Biochemist: The target is the Hpt domain-containing protein from Vibrio mytili, and the binder is a 76-residue minibinder.
Target sequence: MADVYIEAMEADVALLTENLANLPSLLPVLHRLKGSAAQIGIDSIHRSALYAEAAGKSGASSYQQTVTSLIEEVKQSIVDVKTWKNNTTNTNSSTKLYSYKVEHRAPFCLRN
Starting binder sequence: SREELVRKFEAFFGKYERGEYEVSFEEALEESVRFVRENLGDEFAEEFRKVASALDEDDYPGLATTAKFLLKMALN

Co-folded model of the target and the binder:
Amino acid sequence: MADVYIEAMEADVALLTENLANLPSLLPVLHRLKGSAAQIGIDSIHRSALYAEAAGKSGASSYQQTVTSLIEEVKQSIVDVKTWKNNTTNTNSSTKLYSYKVEHRAPFCLRN
Amino acid sequence: SREELVRKFEAFFGKYERGEYEVSFEEALEESVRFVRENLGDEFAEEFRKVASALDEDDYPGLATTAKFLLKMALN
Repeated sequence: MADVYIEAMEADVALLTENLANLPSLLPVLHRLKGSAAQIGIDSIHRSALYAEAAGKSGASSYQQTVTSLIEEVKQSIVDVKTWKNNTTNTNSSTKLYSYKVEHRAPFCLRN
Repeated sequence: SREELVRKFEAFFGKYERGEYEVSFEEALEESVRFVRENLGDEFAEEFRKVASALDEDDYPGLATTAKFLLKMALN
């Protein structure tokens, strides 16, 4: 699970970064990231991708800022999962990934 | 205050997160626009409407998400 997550998110970071100035190409990546983050249960990334997609589709002034922040958020999640993977010596990988997902699950929370 | 405003937004939008609503999505959108206008002013209310109108029709939690991002912008 951790390796699949890292591979998928690194690919999405690359695509978001490459297409930051190309909204028509950016929107499909945001849509996919929104779906995958929801499926995995990483609420903060899901919400950021949801807002970024809607802001981009509507031409809202905040969309570029939101996408830039989303890229950094995903990069940080990759670092966190890699760190967790390095610190895991045996059999508890699923439990620790579950703990990471629960920590980032917040229905309406204004986190720093 | 900042903390009171956050609590008001959590109280209002929490129902859309929990599925505790009896109105159509269109009515929820209009309620939400009015709430944002009352608390953050016209500029933020129009931005909220713009973004939220690009959500899927039945994405009630999306209303809460949109409000969260706009409130964070307003408080910065």
Structures and effects alike are computed, not measured: each effect comes from comparing how a structure prediction model scores the interfaces. The first variant puts glutamine in place of Phe69, in the binder's helix 4. What does that do?

Structural biologist: Predicted affinity decreases, so the starting design remains the best design so far. Phe69 packs against the target's Arg47, Ser48 and Tyr51; Gln69 keeps Arg47 and Tyr51 but loses Ser48. Elsewhere, the binder's Glu17 loses its salt bridge with the target's Arg47, and Val6 and Glu10 let go of the target's Leu110 and Phe108. Glu47 and Lys50 gain hydrogen bonds around the target's Ser62 and Ser58, without making up the difference. A likely reason is that a polar side chain replaces a large nonpolar ring.

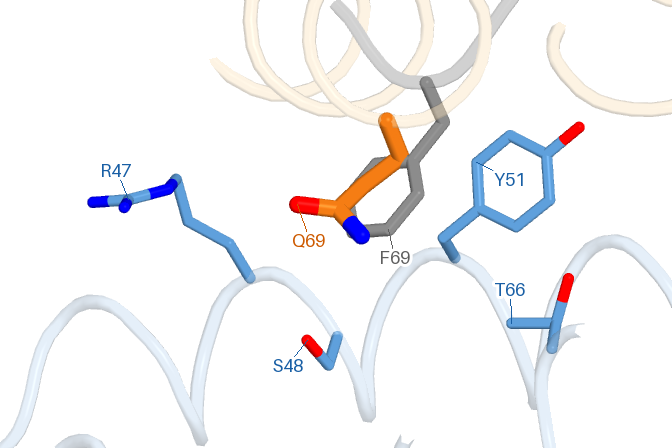
Glutamine in place of Phe69, near the target's Arg47, Ser48, Tyr51 and Thr66; the old side chain is gray, the new one orange and the target's residues blue. In every panel, a dashed line is a polar contact in that particular model; the discussion ignores those that don't recur across predictions.

Biochemist: Next is serine in place of Ala54, in helix 3, a change of one hydroxyl group.

Structural biologist: The predicted effect is strongly negative, and the mutation is not kept. In the best design so far, the binder's Ala54 packs against the target's own Ala54, and its backbone hydrogen-bonds to the target's Lys57. With Ser54 the model no longer places this part of the interface with confidence, so there are no new contacts to read. The old contacts alone don't explain so large a drop.

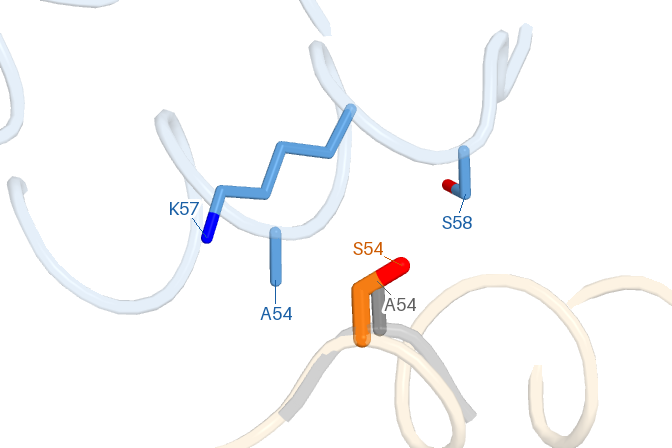
Serine in place of the binder's Ala54, with the target's Ala54, Lys57 and Ser58.

Biochemist: Back to position 69, now with tyrosine in place of Phe69. The ring stays and a hydroxyl is added. Is that gentler than glutamine?

Structural biologist: No, predicted affinity decreases by a large margin, and Phe69 stays. The model gives no reliable placement for Tyr69, so the fate of the contacts with the target's Arg47, Ser48 and Tyr51 is unclear. Both replacements bring a polar group to this position, which may be what it tolerates poorly, though that doesn't explain why tyrosine fares worse than glutamine.

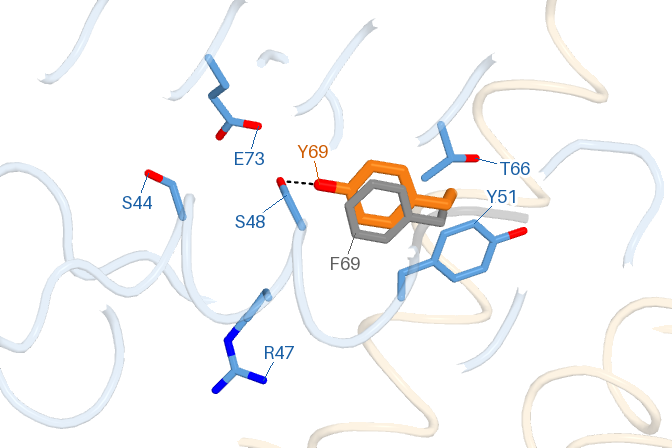
Tyrosine in place of Phe69, with the target's Arg47, Ser48, Tyr51 and Thr66 among the residues drawn.

Biochemist: One residue earlier in helix 4, consider glutamine in place of Lys68.

Structural biologist: The predicted effect is positive, and this variant becomes the best design so far. Yet contacts are lost. Lys68 packs against the target's Phe108, Cys109 and Leu110 and hydrogen-bonds to the backbone of Cys109; Gln68 keeps only Phe108, and the binder's Leu71 loses Leu110. The contacts therefore don't account for the gain. One possibility is charge: the target's Arg47 is nearby, and a neutral side chain avoids setting positive against positive.

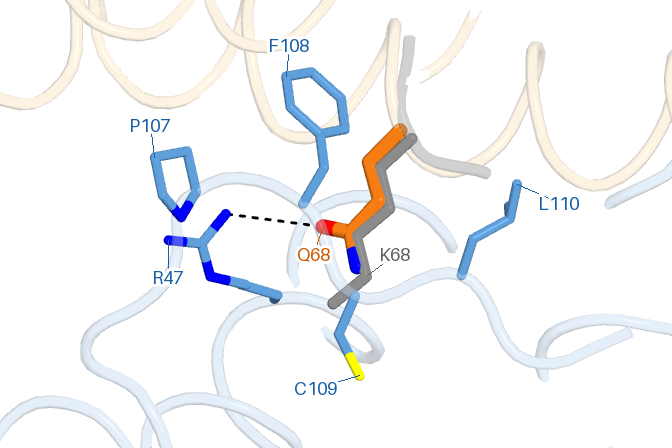
Glutamine in place of Lys68, with the target's Arg47, Phe108, Cys109 and Leu110.

Biochemist: With Gln68 carried forward, what about lysine in place of Arg2, near the start of helix 1?

Structural biologist: Predicted affinity is essentially unchanged, and Arg2 stays. Arg2 packs against the target's Leu110, whereas Lys2 has no lasting contact with the target. The positive charge is the same in both, and the lost contact seems to have been worth little.

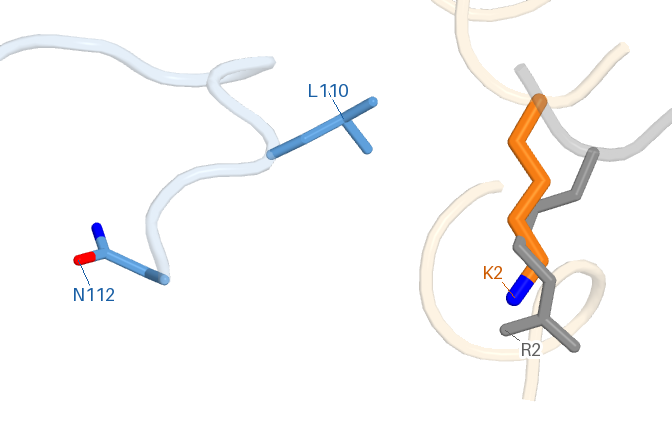
Lysine in place of Arg2, with the target's Leu110 and Asn112.

Biochemist: Now a larger change of character, arginine in place of Met73, towards the end of helix 4.

Structural biologist: It makes next to no difference to the prediction, so Met73 is retained. Met73 packs against the target's Tyr51 and Ser62; Arg73 only grazes Ser62. Meanwhile the binder's Gln68 gains a hydrogen bond to the backbone of the target's Cys109, and Leu71 and Lys72 pick up Leu110. Those gains may offset the loss, but the variant can't separate the two.

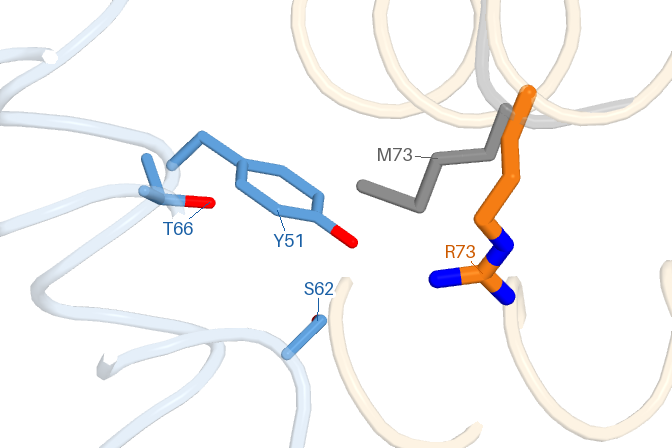
Arginine in place of Met73, with the target's Tyr51, Ser62 and Thr66.

Biochemist: Also in helix 4, leucine in place of the binder's Thr66 adds bulk and removes a hydroxyl.

Structural biologist: Predicted affinity falls steeply, and Thr66 stays. Thr66 packs against the target's Tyr51. The model can't settle on a placement for Leu66, so the new contacts are unknown. Perhaps the larger side chain is too big for the space beside Tyr51, but that is a tentative reading.

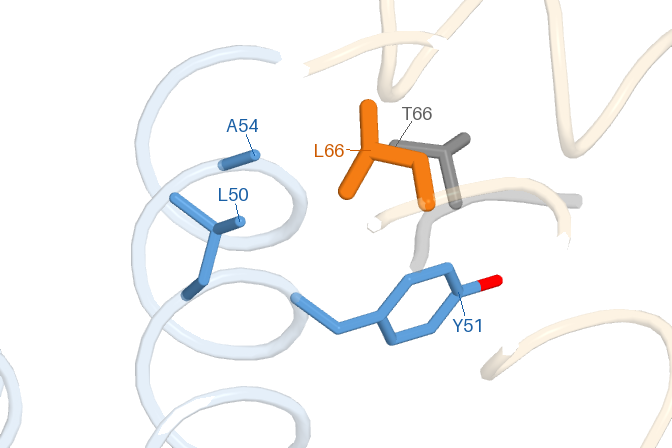
Leucine in place of the binder's Thr66, with the target's Leu50, Tyr51 and Ala54.

Biochemist: Its neighbor, then: valine in place of Thr65, nearly the same size but nonpolar.

Structural biologist: Here predicted affinity increases, and valine joins glutamine at position 68 in the best design so far. Both Thr65 and Val65 pack against the target's Arg47 and Leu50, so the difference lies in the kind of side chain and not in which residues it meets. A nonpolar group probably suits packing against Leu50 better than a hydroxyl does.

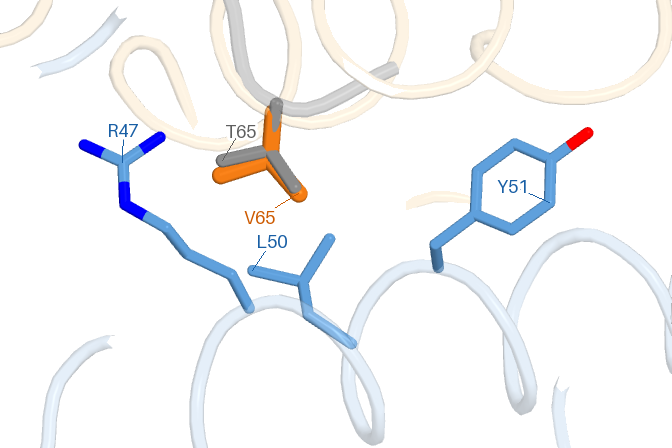
Valine in place of Thr65, with the target's Arg47, Leu50 and Tyr51.

Biochemist: With Val65 in place, does position 68 still matter? This variant returns lysine in place of Gln68.

Structural biologist: The predicted effect is negative, so Gln68 stays. Gln68 now hydrogen-bonds to the target's Arg47 and packs against Phe108; Lys68 packs against Leu110 instead. The binder's Glu17 also loses its salt bridge with Arg47, Phe9 loses Phe108, and Lys50 loses Gly59. This agrees with the earlier exchange at position 68, and again a positive charge near Arg47 is a plausible cause.

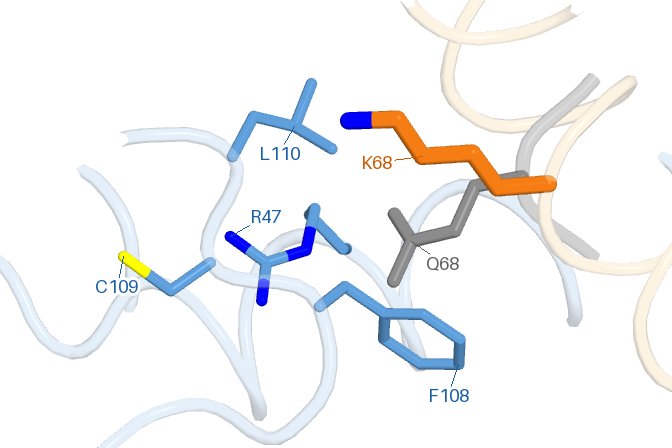
Lysine in place of Gln68, with the target's Arg47, Phe108, Cys109 and Leu110.

Biochemist: Near the end of the chain, tryptophan in place of Leu75 offers much more nonpolar surface.

Structural biologist: Predicted affinity decreases, and Leu75 is kept. Leu75 has only a marginal contact with the target's Leu110, while Trp75 packs against it properly. The contact improves as the prediction worsens, so the contacts don't explain this one.

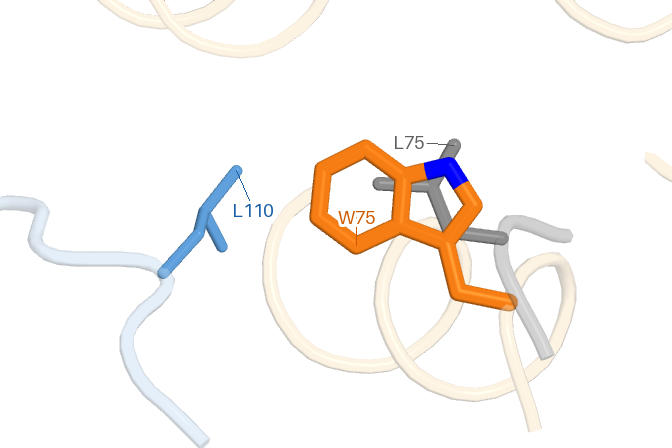
Tryptophan in place of Leu75, with the target's Leu110.

Biochemist: In helix 1, phenylalanine in place of Glu10 trades a negative charge for a ring.

Structural biologist: The prediction hardly moves, and Glu10 remains. Glu10 packs against the target's Phe108; Phe10 packs against Cys109 instead, and the binder's Val6 loses Leu110. One contact is swapped for another here, with no clear benefit from the aromatic ring.

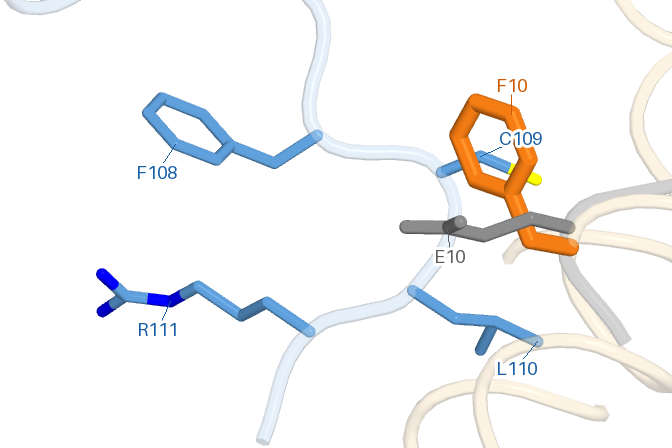
Phenylalanine in place of Glu10, with the target's Phe108, Cys109, Leu110 and Arg111.

Biochemist: The loop before helix 4 comes next, with tryptophan in place of Asp59.

Structural biologist: The predicted effect is negative, and Asp59 stays. Asp59 has only a slight contact with the target's Leu50, against which Trp59 packs firmly. The binder's Glu47 also gains contacts at the target's Ala60 and Ser61, while Lys50 loses Gly59. On contacts alone one would expect better, so the cause remains open.

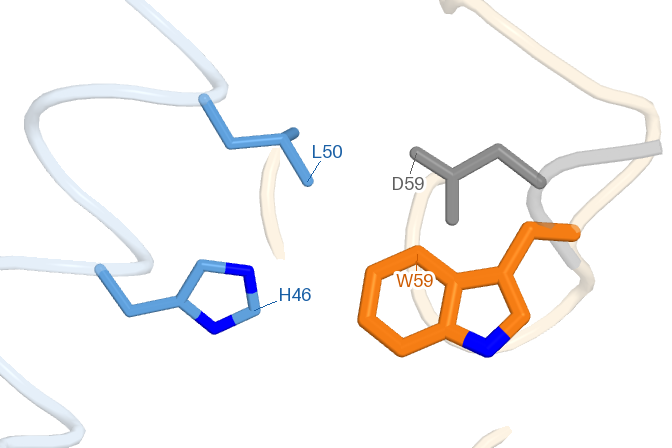
Tryptophan in place of Asp59, with the target's His46 and Leu50.

Biochemist: Helix 1 again: methionine in place of Arg7.

Structural biologist: Predicted affinity stays about level, and Arg7 is retained. Neither side chain holds a lasting contact with the target, which fits the lack of effect even though a charge is removed.

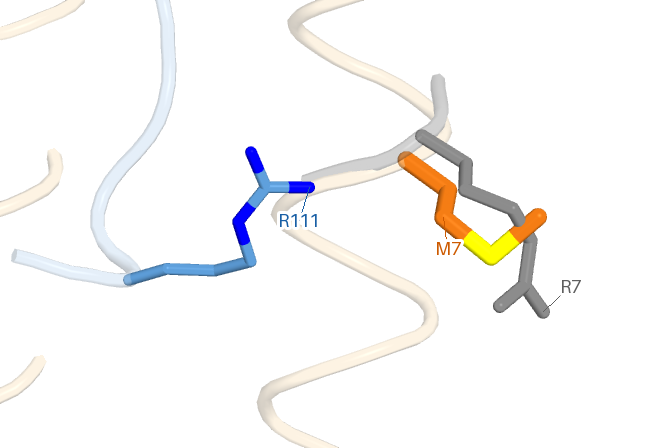
Methionine in place of Arg7, with the target's Arg111.

Biochemist: And arginine in place of Lys72, in helix 4, which keeps the charge but extends the reach?

Structural biologist: No real change is predicted, so Lys72 stays. Lys72 has a faint contact with the target's Leu110; Arg72 packs against Asn112. The charge is the same, and the new contact appears to add little.

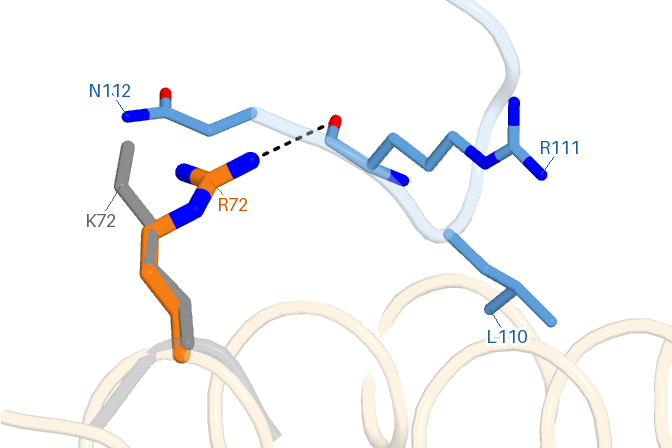
Arginine in place of Lys72, with the target's Leu110, Arg111 and Asn112.

Biochemist: Position 10 once more, this time with aspartate in place of Glu10.

Structural biologist: Predicted affinity is about the same, and Glu10 is kept. Both acids pack against the target's Phe108, so a shorter side chain of the same charge leaves the contact intact.

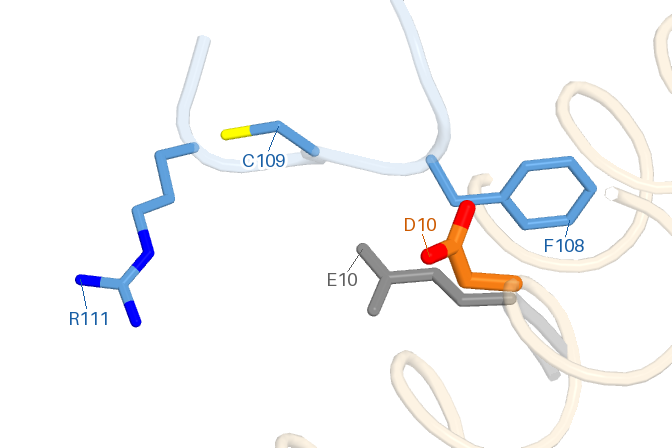
Aspartate in place of Glu10, with the target's Phe108, Cys109 and Arg111.

Biochemist: Then reverse the charge there, with lysine in place of Glu10.

Structural biologist: That too is close to neutral in the prediction, and Glu10 stays. Lys10 keeps the target's Phe108 and adds Leu110. Since a ring, a shorter acid and a base all leave the prediction level, this position seems to have little influence.

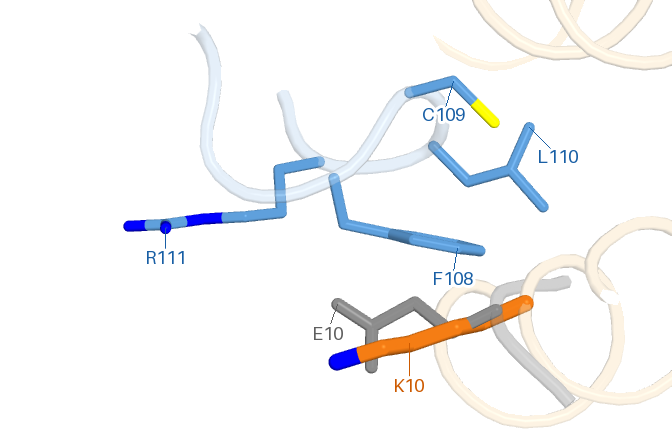
Lysine in place of Glu10, with the target's Phe108, Cys109, Leu110 and Arg111.

Biochemist: At position 61, in helix 4, the mutation is phenylalanine in place of Pro61.

Structural biologist: Predicted affinity increases, and Phe61 is carried forward with Val65 and Gln68. Pro61 has no lasting contact with the target, whereas Phe61 packs against His46, Arg47 and Leu50. The large nonpolar ring probably helps by covering surface that the binder had left unused.

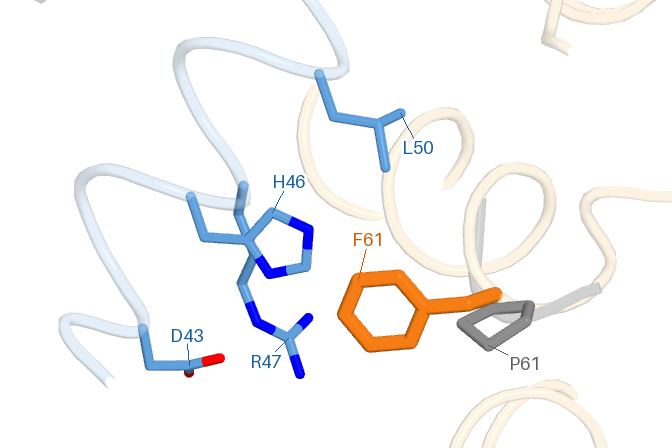
Phenylalanine in place of Pro61, with the target's Asp43, His46, Arg47 and Leu50.

Biochemist: Position 54 returns, with glutamate in place of the binder's Ala54. Serine did badly there.

Structural biologist: Glutamate leaves predicted affinity about where it was, and Ala54 stays. Both side chains pack against the target's Ala54, Lys57 and Ser58. As the larger, charged glutamate is tolerated, neither size nor polarity explains the serine result.

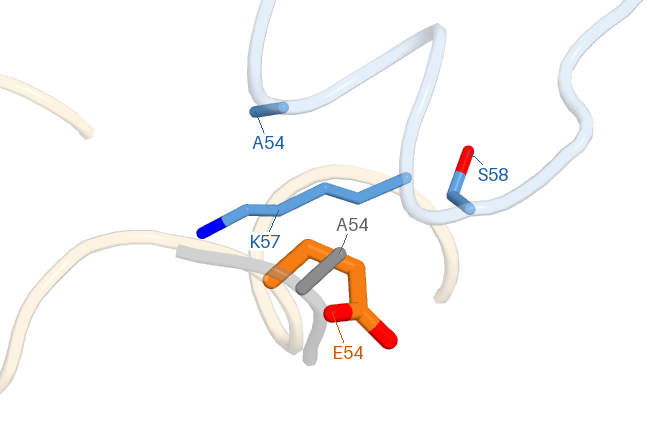
Glutamate in place of the binder's Ala54, with the target's Ala54, Lys57 and Ser58.

Biochemist: Which design is the overall best?

Structural biologist: The one that combines Gln68, Val65 and Phe61. Its predicted affinity is far higher than the starting design's, and the model is confident of its interface.
Overall best binder sequence: SREELVRKFEAFFGKYERGEYEVSFEEALEESVRFVRENLGDEFAEEFRKVASALDEDDYFGLAVTAQFLLKMALN

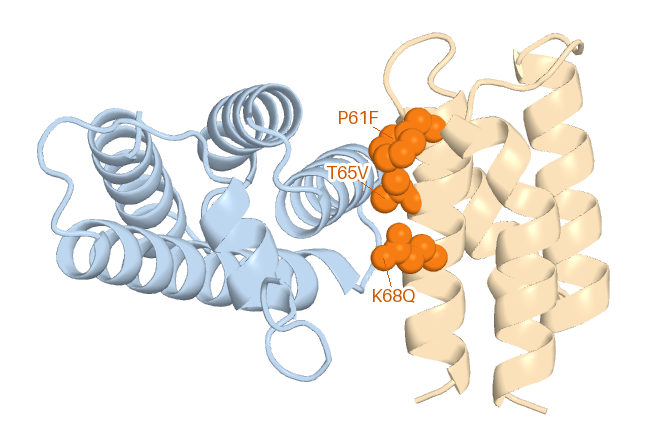
The whole complex, with the target in pale blue, the binder in pale orange and the side chains that differ from the start as orange spheres.

Biochemist: So what does this target want from a binder?

Structural biologist: The predictions favor a helix 4 that lies against the target's Arg47, Leu50 and Tyr51. Position 69 carries much of that: keep phenylalanine, since glutamine and tyrosine both lose. Positions 61 and 65 favor nonpolar side chains, phenylalanine and valine, over Leu50 and Arg47. Position 68 favors neutral glutamine, which can hydrogen-bond to Arg47; lysine is worse in both comparisons. Position 66 favors the small threonine over leucine.

Biochemist: And beyond helix 4?

Structural biologist: In helix 3, Val51 packs against the target's Tyr51, Ala54 and Ala55. Glu17 and Asp56 form salt bridges with the target's Arg47 and Lys34, so acids look suitable there, though none of these three positions was varied. At position 54, alanine and glutamate are both acceptable, and serine is best avoided, for reasons unknown.

Biochemist: What about the target's end, from Phe108 to Asn112?

Structural biologist: Chasing contacts there earns little in these predictions. Changes at positions 2, 10 and 72 leave affinity level, and tryptophan at 75 lowers it despite better packing. Tryptophan at 59 also loses while gaining contact with Leu50, so added bulk is no guarantee. Whether any of these designs really binds is still unknown.